User: The target is the Mut7-C RNAse domain-containing protein from the Bacteroidota/Chlorobiota group.

Target sequence: MLEKLARWLRIIGYDVIFNPKMELIELIQIANYQNRIFVTRRRYLPMDVTINNLYKLMSENFEEQFRDVVEKFGLDIKSGIFTRCTDCNEIVVKVEKESVKDRVPEMSWQGFQEFYECPKCKKVFWKGAHYKNTIRKLEKIMR

Starting minibinder sequence: NNDDDREEFRRRLLEFVRNFLKSIAFFASQPSPASEAAVASGIAILSRRIREGLAALRDGAAIADDEARRRRFRRTLDAIRDSHREPVRITLVD

Co-folded model of the target and the binder:
């Protein structure tokens, strides 16, 4: 199941469309129009439609899938962490510290100066314990 | 110190070059005319960012203030990061 892979690729800052409710043909058309890499485990794809950039995943294991994509596409797992909302796929925007005072745990608000927000769902991001734990998990996955 | 900062910047620039070449190689392996355009665009971006990285190294060698030098490097590293991510957009389908 590729939902976890989508979330983790967004965690490291990459634009990932994952929408199991959207028709396959529409997803192919969007990927071609936007020059996206179409990544799937499906054996069979429509014969009458060209997919400009296709990559077939062989593993069902998340860690193997993540390593495969990172290595094949040359992804940077370090510099883009928490630059994109994992739920909305939107780039997060730096916001005034005061504007998030009531939406962040007080200890985190007092302990950090830079805060970021998803422009769509308004989720707040900062480089606290969750950020540090995410780095450790990524290092473990890439071993 | 200045030497350590420049060595760290050089390492990050090399890592960017290696990663970006993998992305270019993937697009080059695809049979589509759109993929050929992505390769040409990627080569242009890579060439520009390498030149900018070398300029940053030269600028940094002349900047005595540690914090100012690190800001100069960070500016270039942020641009490099942003350039690498834009051409790699993904659609995942179960």
């Amino acid at each position: 199941m590729l939902e976890k892979l989508a979330r983790w690729l967004r965690i490291i800052g990459y634009d990932v469309i994952f929408n199991p409710k959207m028709e396959l043909i529409e997803l192919i058309q969007i990927a071609n129009y936007q020059n996206r890499i179409f990544v799937t485990r499906r054996r069979y794809l429509p014969m009458d439609v060209t997919i400009n950039n296709l990559y077939k995943l062989m593993s069902e294991n998340f860690e193997e899938q993540f390593r495969d994509v990172v290595e094949k596409f040359g992804l940077d797992i370090k510099s883009g962490i928490f630059t994109r909302c994992t739920d909305c796929n939107e780039i997060v925007v730096k916001v005034e510290k005061e504007s998030v005072k009531d939406r962040v745990p007080e200890m985190s608000w007092q302990g950090f100066q830079e805060f970021y927000e998803c422009p769509k769902c308004k989720k707040v991001f900062w480089k606290g314990a969750h950020y540090k734990n995410t780095i450790r998990k990524l290092e473990k996955i890439m071993r | 110190n200045n030497d350590d900062d420049r060595e760290e910047f050089r390492r990050r620039l090399l890592e960017f070059v290696r990663n970006f070449l993998k992305s270019i190689a993937f697009f080059a392996s695809q049979p589509s005319p759109a993929s050929e355009a992505a390769v040409a665009s990627g080569i242009a971006i890579l060439s520009r960012r390498i030149r900018e990285g070398l300029a940053a190294l030269r600028d940094g060698a002349a900047i005595a203030d540690d914090e100012a030098r690190r800001r100069r490097f960070r500016r270039t590293l942020d641009a490099i990061r942003d350039s690498h991510r834009e051409p790699v957009r993904i659609t995942l389908v179960d």

All structures and effects of sequence changes here are inferred from computer predictions, not measured.

What does F26D do in the binder's first helix?

Expert: It is expected to hurt badly. Phe26 nestles among the target's Ile37, Tyr55, Lys72 and Phe73, whereas aspartate finds no lasting partner. The binder shifts, and its Asn19, Lys22 and Ser23 lose their contacts around the target's Phe73 and Gly74. A short, charged side chain probably cannot replace a ring on this largely hydrophobic patch.

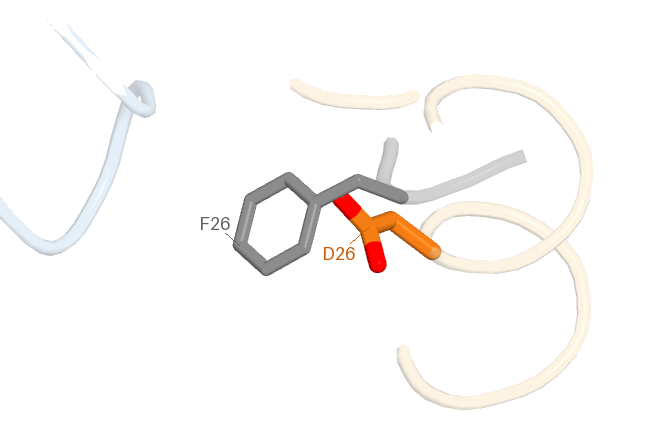
F26D, with the old binder overlaid on the new pose, the old side chain gray, the new one orange and no target residue (blue in the close-ups) near enough to draw. Each close-up shows one of several predicted models, with close polar atoms joined by dashes; the discussion ignores those that don't recur across predictions.

User: What about N19F, earlier in that helix?

Expert: The ranking hardly moves. Asn19 touches only the target's Gly74, while phenylalanine also reaches Leu75 and Asp76. However, the binder's His84 and Val88 lose Leu75, and its Ile90 loses Val39, which may cancel the gain.

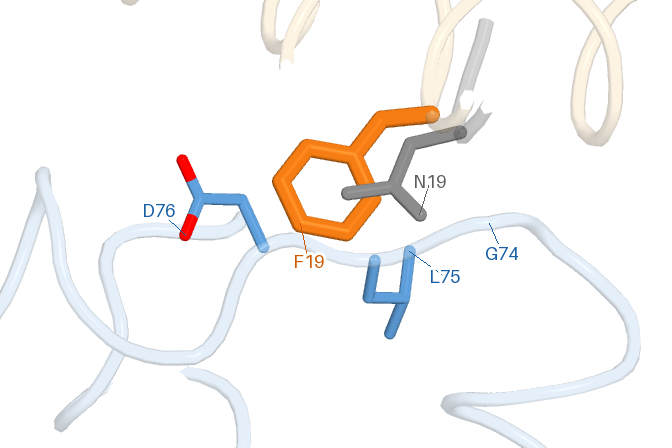
N19F beside the target's Gly74, Leu75 and Asp76.

User: And T91Q, in the binder's C-terminal strand?

Expert: This variant ties with the incumbent, still the starting design. Glutamine gives up threonine's contact with the target's Phe38 and its hydrogen bond to Arg36, but reaches Ala31 and bonds to the backbone of Leu27. The main-chain hydrogen bonds to the target's Ile37 and Val39 survive, and they may matter more than the side chain.

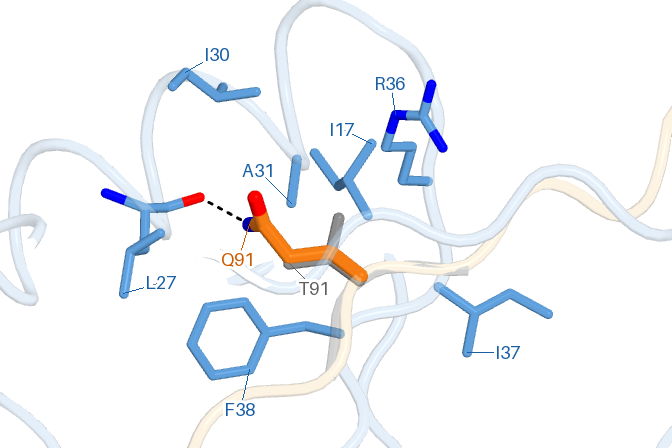
T91Q with target residues including Leu27, Ala31, Arg36 and Phe38.

User: How does P31R fare, in the loop after the first helix?

Expert: It makes no appreciable difference. Pro31 only grazes the target's Asn52, and arginine settles against nothing. The binder's neighboring Ser32 also lets go of Asn52, suggesting that this contact is dispensable.

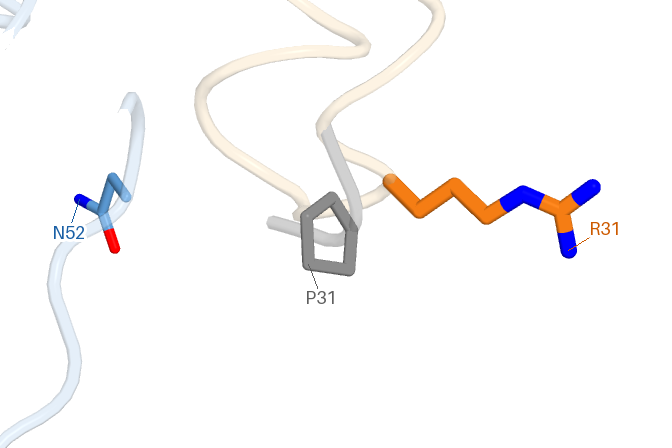
P31R near the target's Asn52.

User: What happens with F27N, in the first helix?

Expert: It ranks far lower. Phe27 lies against the target's Ile37 and Asn53, which the smaller, polar asparagine scarcely reaches. Hydrogen bonds from the binder's Ser23 and Ser32 disappear too. Phe26 and Phe27 probably form a joint hydrophobic anchor over the target's Ile37.

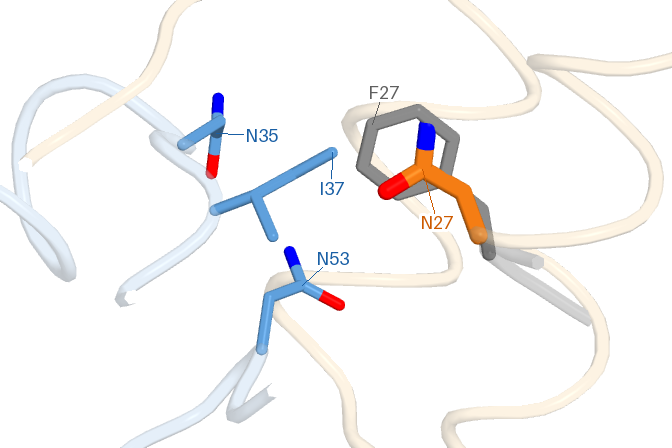
F27N with the target's Asn35, Ile37 and Asn53.

User: What if that helix carries N19L?

Expert: This is expected to help, and the variant becomes the incumbent. Leucine extends asparagine's contact with the target's Gly74 to Leu75 and Asp76, although the binder's Val88 loses Leu75. Covering this loop with a nonpolar side chain may be useful, but phenylalanine reaches the same residues without a gain, so coverage alone cannot explain it.

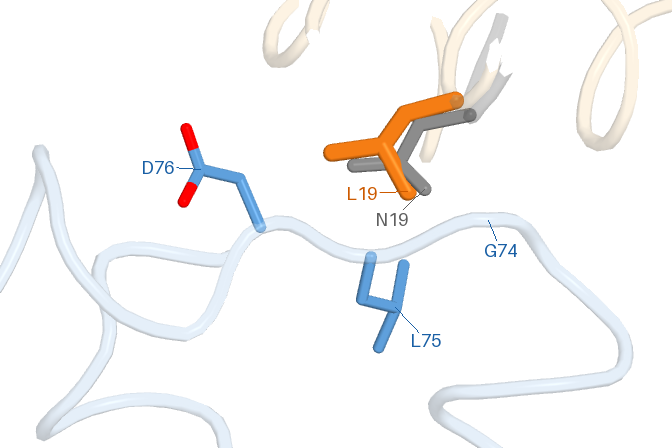
N19L beside the target's Gly74, Leu75 and Asp76.

User: How about L92I, in the C-terminal strand?

Expert: The variant falls far below the incumbent. Leu92 sits in a hydrophobic pocket formed by the target's Leu2, Leu5, Ala6, Val16 and Val39. Isoleucine keeps most of these and the backbone pairing with Ile17, but trades Val39 for Phe18. The two side chains are equal in size, so shape is the likely problem: isoleucine branches nearer the backbone and may fill the pocket less well.

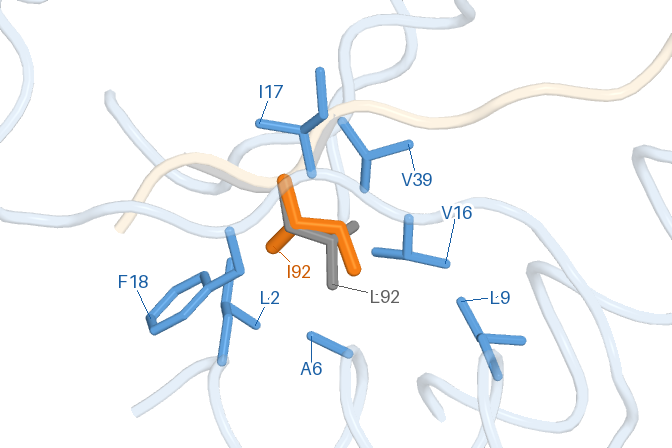
L92I among target residues including Leu2, Ala6, Val16, Phe18 and Val39.

User: What does P87F do, at the end of the third helix?

Expert: It ranks higher and is carried forward alongside N19L. Neither proline nor phenylalanine makes a consistent contact with the target, so the effect is presumably indirect. The binder's Arg81 gains the target's Gly80, and its Arg85 switches hydrogen bonds from Gly13 and Thr83 to the backbones of Ile12 and Asp76. Removing proline may let the helix end settle differently, though the contacts do not establish the cause.

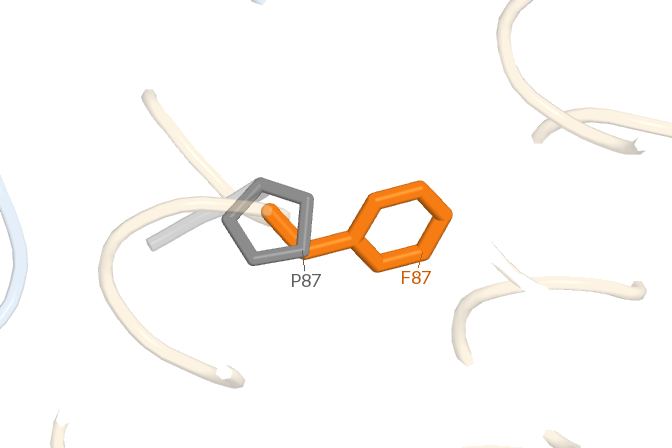
P87F, with no target residue close enough to be drawn.

User: And S32L, in the loop after the first helix?

Expert: The ranking is essentially unchanged. Serine hydrogen-bonds to the target's Asn52, while leucine simply rests against Asn52 and Thr50. As with P31R, losing that bond seems to cost little.

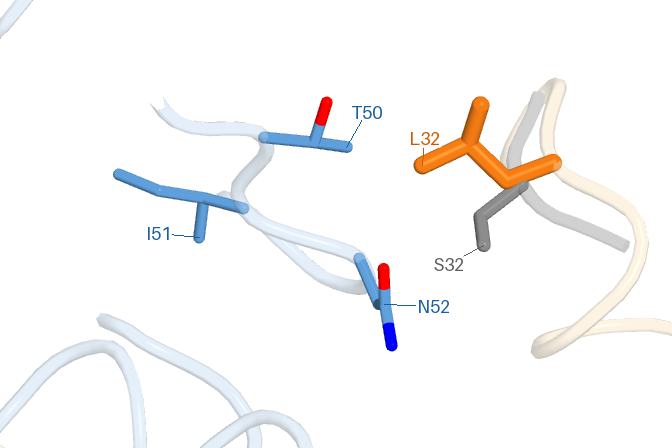
S32L with the target's Thr50, Ile51 and Asn52.

User: What does L19F do to the incumbent's first helix?

Expert: It comes out level, so leucine stays. In the incumbent, Leu19 touches the target's Gly74 and Asp76. Phenylalanine adds Leu75, but the binder's Arg85 loses its salt bridge to Asp76. Since phenylalanine also ties with asparagine in the starting design, leucine's edge over the ring is uncertain.

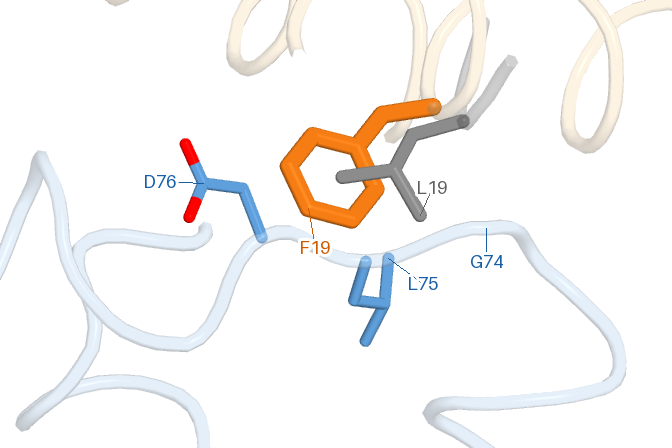
L19F beside the target's Gly74, Leu75 and Asp76.

User: What about R12Y, further back along that helix?

Expert: It is expected neither to help nor to hurt. Neither arginine nor tyrosine holds a contact with the target, which probably explains the tolerance. The binder's Arg85 leans more closely on the target's Asp76, to no evident benefit.

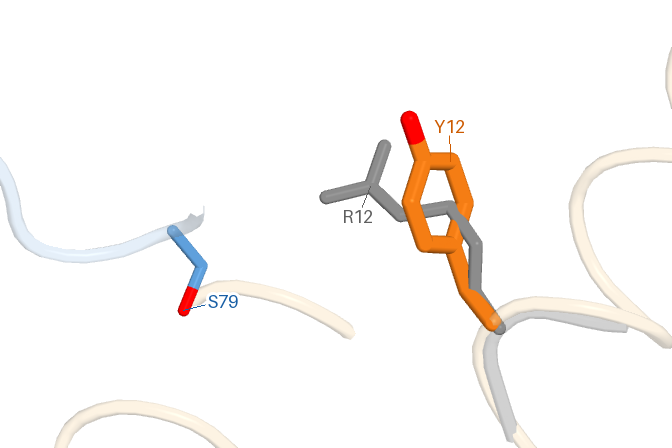
R12Y with the target's Ser79.

User: How does V93Y fare, near the C-terminus?

Expert: It ranks alongside the incumbent. Valine touches the target's Leu27, Phe38 and Arg42, with backbone hydrogen bonds to Val39 and Thr40. Tyrosine preserves all that and adds side-chain contact with Leu24 and Thr40. There appears to be room for a ring here, but no reward for it.

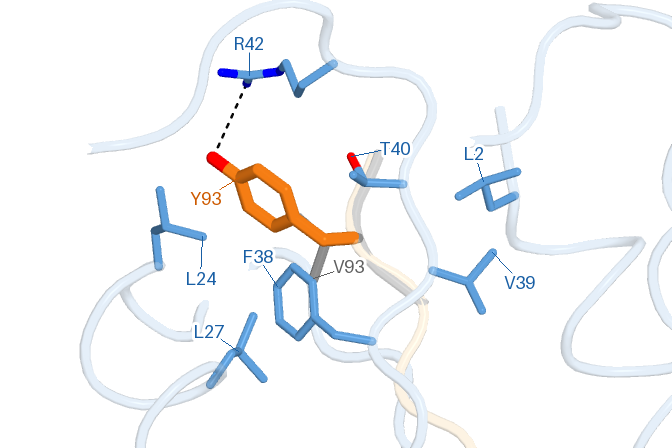
V93Y with target residues including Leu24, Leu27, Phe38, Thr40 and Arg42.

User: What about reversing a charge in the third helix with R81E?

Expert: The substitution is neutral overall. Arg81 lies along the target's Ser79, Gly80 and Thr83. Glutamate keeps only Ser79 and sits near the like-charged Asp76. The binder's Arg85 leaves Asp76 for Ser79 and Gly80, so this polar region seems able to rearrange cheaply.

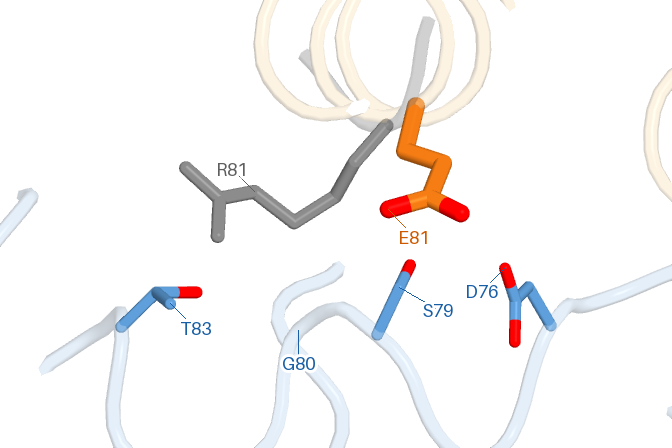
R81E with the target's Asp76, Ser79, Gly80 and Thr83.

User: And R85L, one turn further along?

Expert: No real change is expected. Leucine cannot make arginine's salt bridge to the target's Asp76 or its hydrogen bonds to the Ile12 and Asp76 backbones, but it still lies against Gly13 and Tyr14. Those polar links may add little because water competes for them, and they look unlikely to account for the gain from P87F.

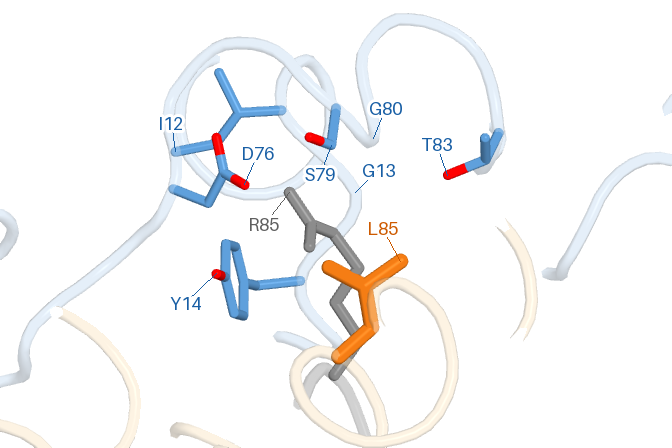
R85L with target residues including Ile12, Gly13, Tyr14 and Asp76.

User: What does V88Y do, in the loop leading into the strand?

Expert: It is expected to hurt. Valine fits against the target's Tyr14 and Leu75. Tyrosine keeps Leu75 but leaves Tyr14 for Ile37 and Phe73. Meanwhile the binder's His84 loses its hydrogen bond to the target's Gly74, and its Thr91 loses Leu27. The ring may be too bulky for valine's place, disturbing the segments on either side.

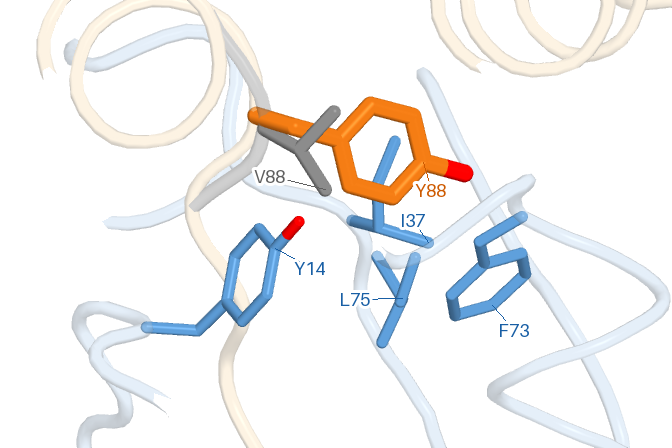
V88Y with the target's Tyr14, Ile37, Phe73 and Leu75.

User: How about R85Q, in the third helix?

Expert: It ranks neither higher nor lower. Glutamine replaces arginine's links to the target's Ile12 and Asp76 with hydrogen bonds to Thr83 and the Gly13 backbone. Arginine, leucine and glutamine all lie against Gly13 and Tyr14, so that shared contact may be all this position needs.

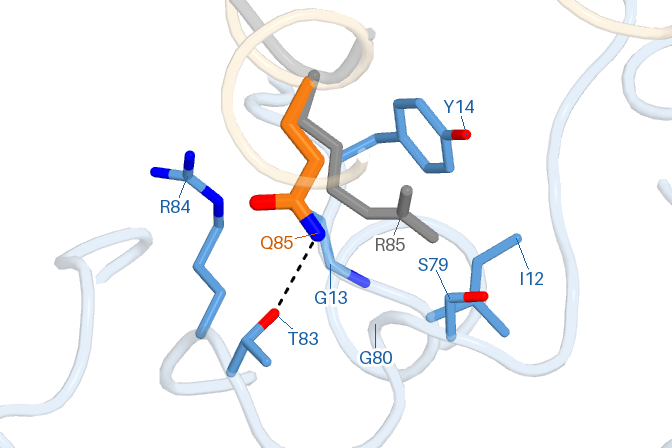
R85Q with target residues including Gly13, Tyr14 and Thr83.

User: What happens with H84M, next door?

Expert: The variant keeps pace with the incumbent. Histidine hydrogen-bonds to the target's Tyr14 and the Gly74 backbone and touches Leu75, whereas methionine meets only Asp76. The binder's Val88 gains the target's Phe73, which might compensate, but the contacts do not fully explain why so much can be given up.

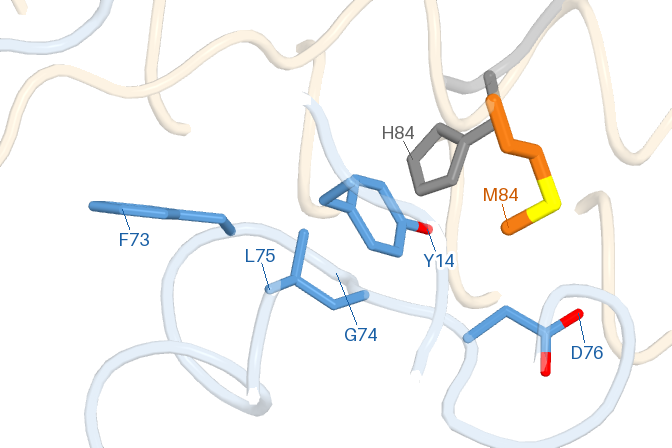
H84M with target residues including Tyr14, Gly74, Leu75 and Asp76.

User: And T91Q in the strand, now with Leu19 and Phe87 present?

Expert: Again the ranking holds steady, and threonine stays. Glutamine makes the same exchange as before, dropping the target's Phe38 and the Arg36 hydrogen bond for Ala31 and a bond to the Leu27 backbone. The strand pairing remains intact.

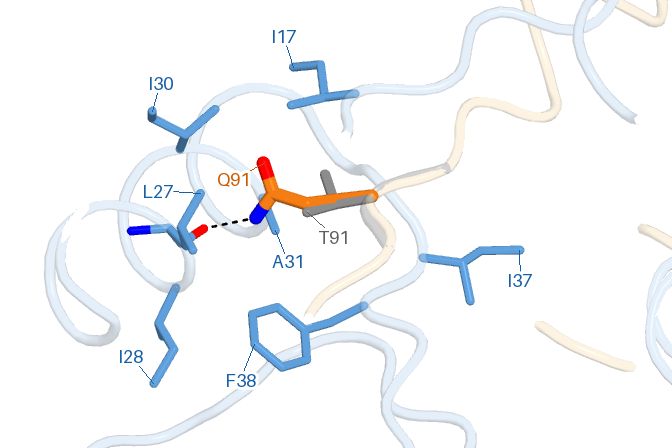
T91Q with target residues including Ile17, Leu27, Ala31 and Phe38.

User: Which design is best overall?

Expert: The incumbent, N19L+P87F, ranks far higher than the starting design, and its interface is predicted with confidence.

Final sequence: NNDDDREEFRRRLLEFVRLFLKSIAFFASQPSPASEAAVASGIAILSRRIREGLAALRDGAAIADDEARRRRFRRTLDAIRDSHREFVRITLVD

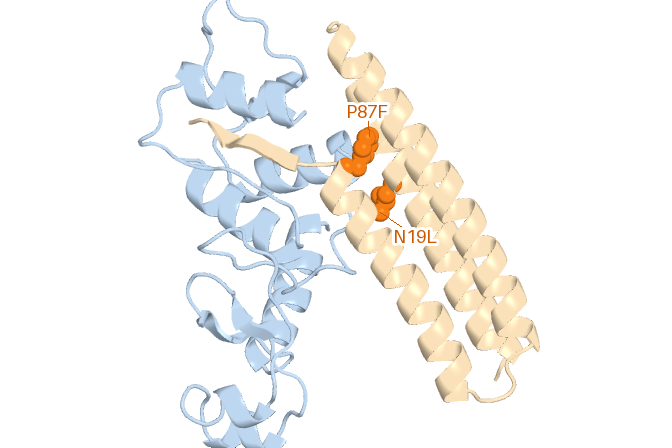
The whole final complex, with the target pale blue, the binder pale orange and the side chains changed by N19L+P87F as orange spheres.

User: What does this target want from a binder?

Expert: The predictions favor two anchors. One is the binder's strand from Arg89 to Val93, paired through its backbone with the target's Asp15, Ile17, Ile37 and Val39. It places Leu92 in the pocket lined by the target's Leu2, Leu5, Ala6, Val16 and Val39. The other is the first helix, with the large hydrophobic rings of Phe26 and Phe27 over the target's Ile37 and its surroundings.

Around these, they favor a compact nonpolar residue such as valine at binder position 88, leucine over asparagine at 19, and phenylalanine over proline at 87, the last probably acting indirectly. Binder positions 12, 31, 32, 81, 84, 85, 91 and 93 tolerate the substitutions tried, but gain nothing from them.

The things to avoid are small polar or charged residues at binder positions 26 and 27, a bulky ring at 88, and even the seemingly mild change to isoleucine at 92. Predicted binding appears to depend more on well-fitted hydrophobic side chains than on peripheral hydrogen bonds or salt bridges.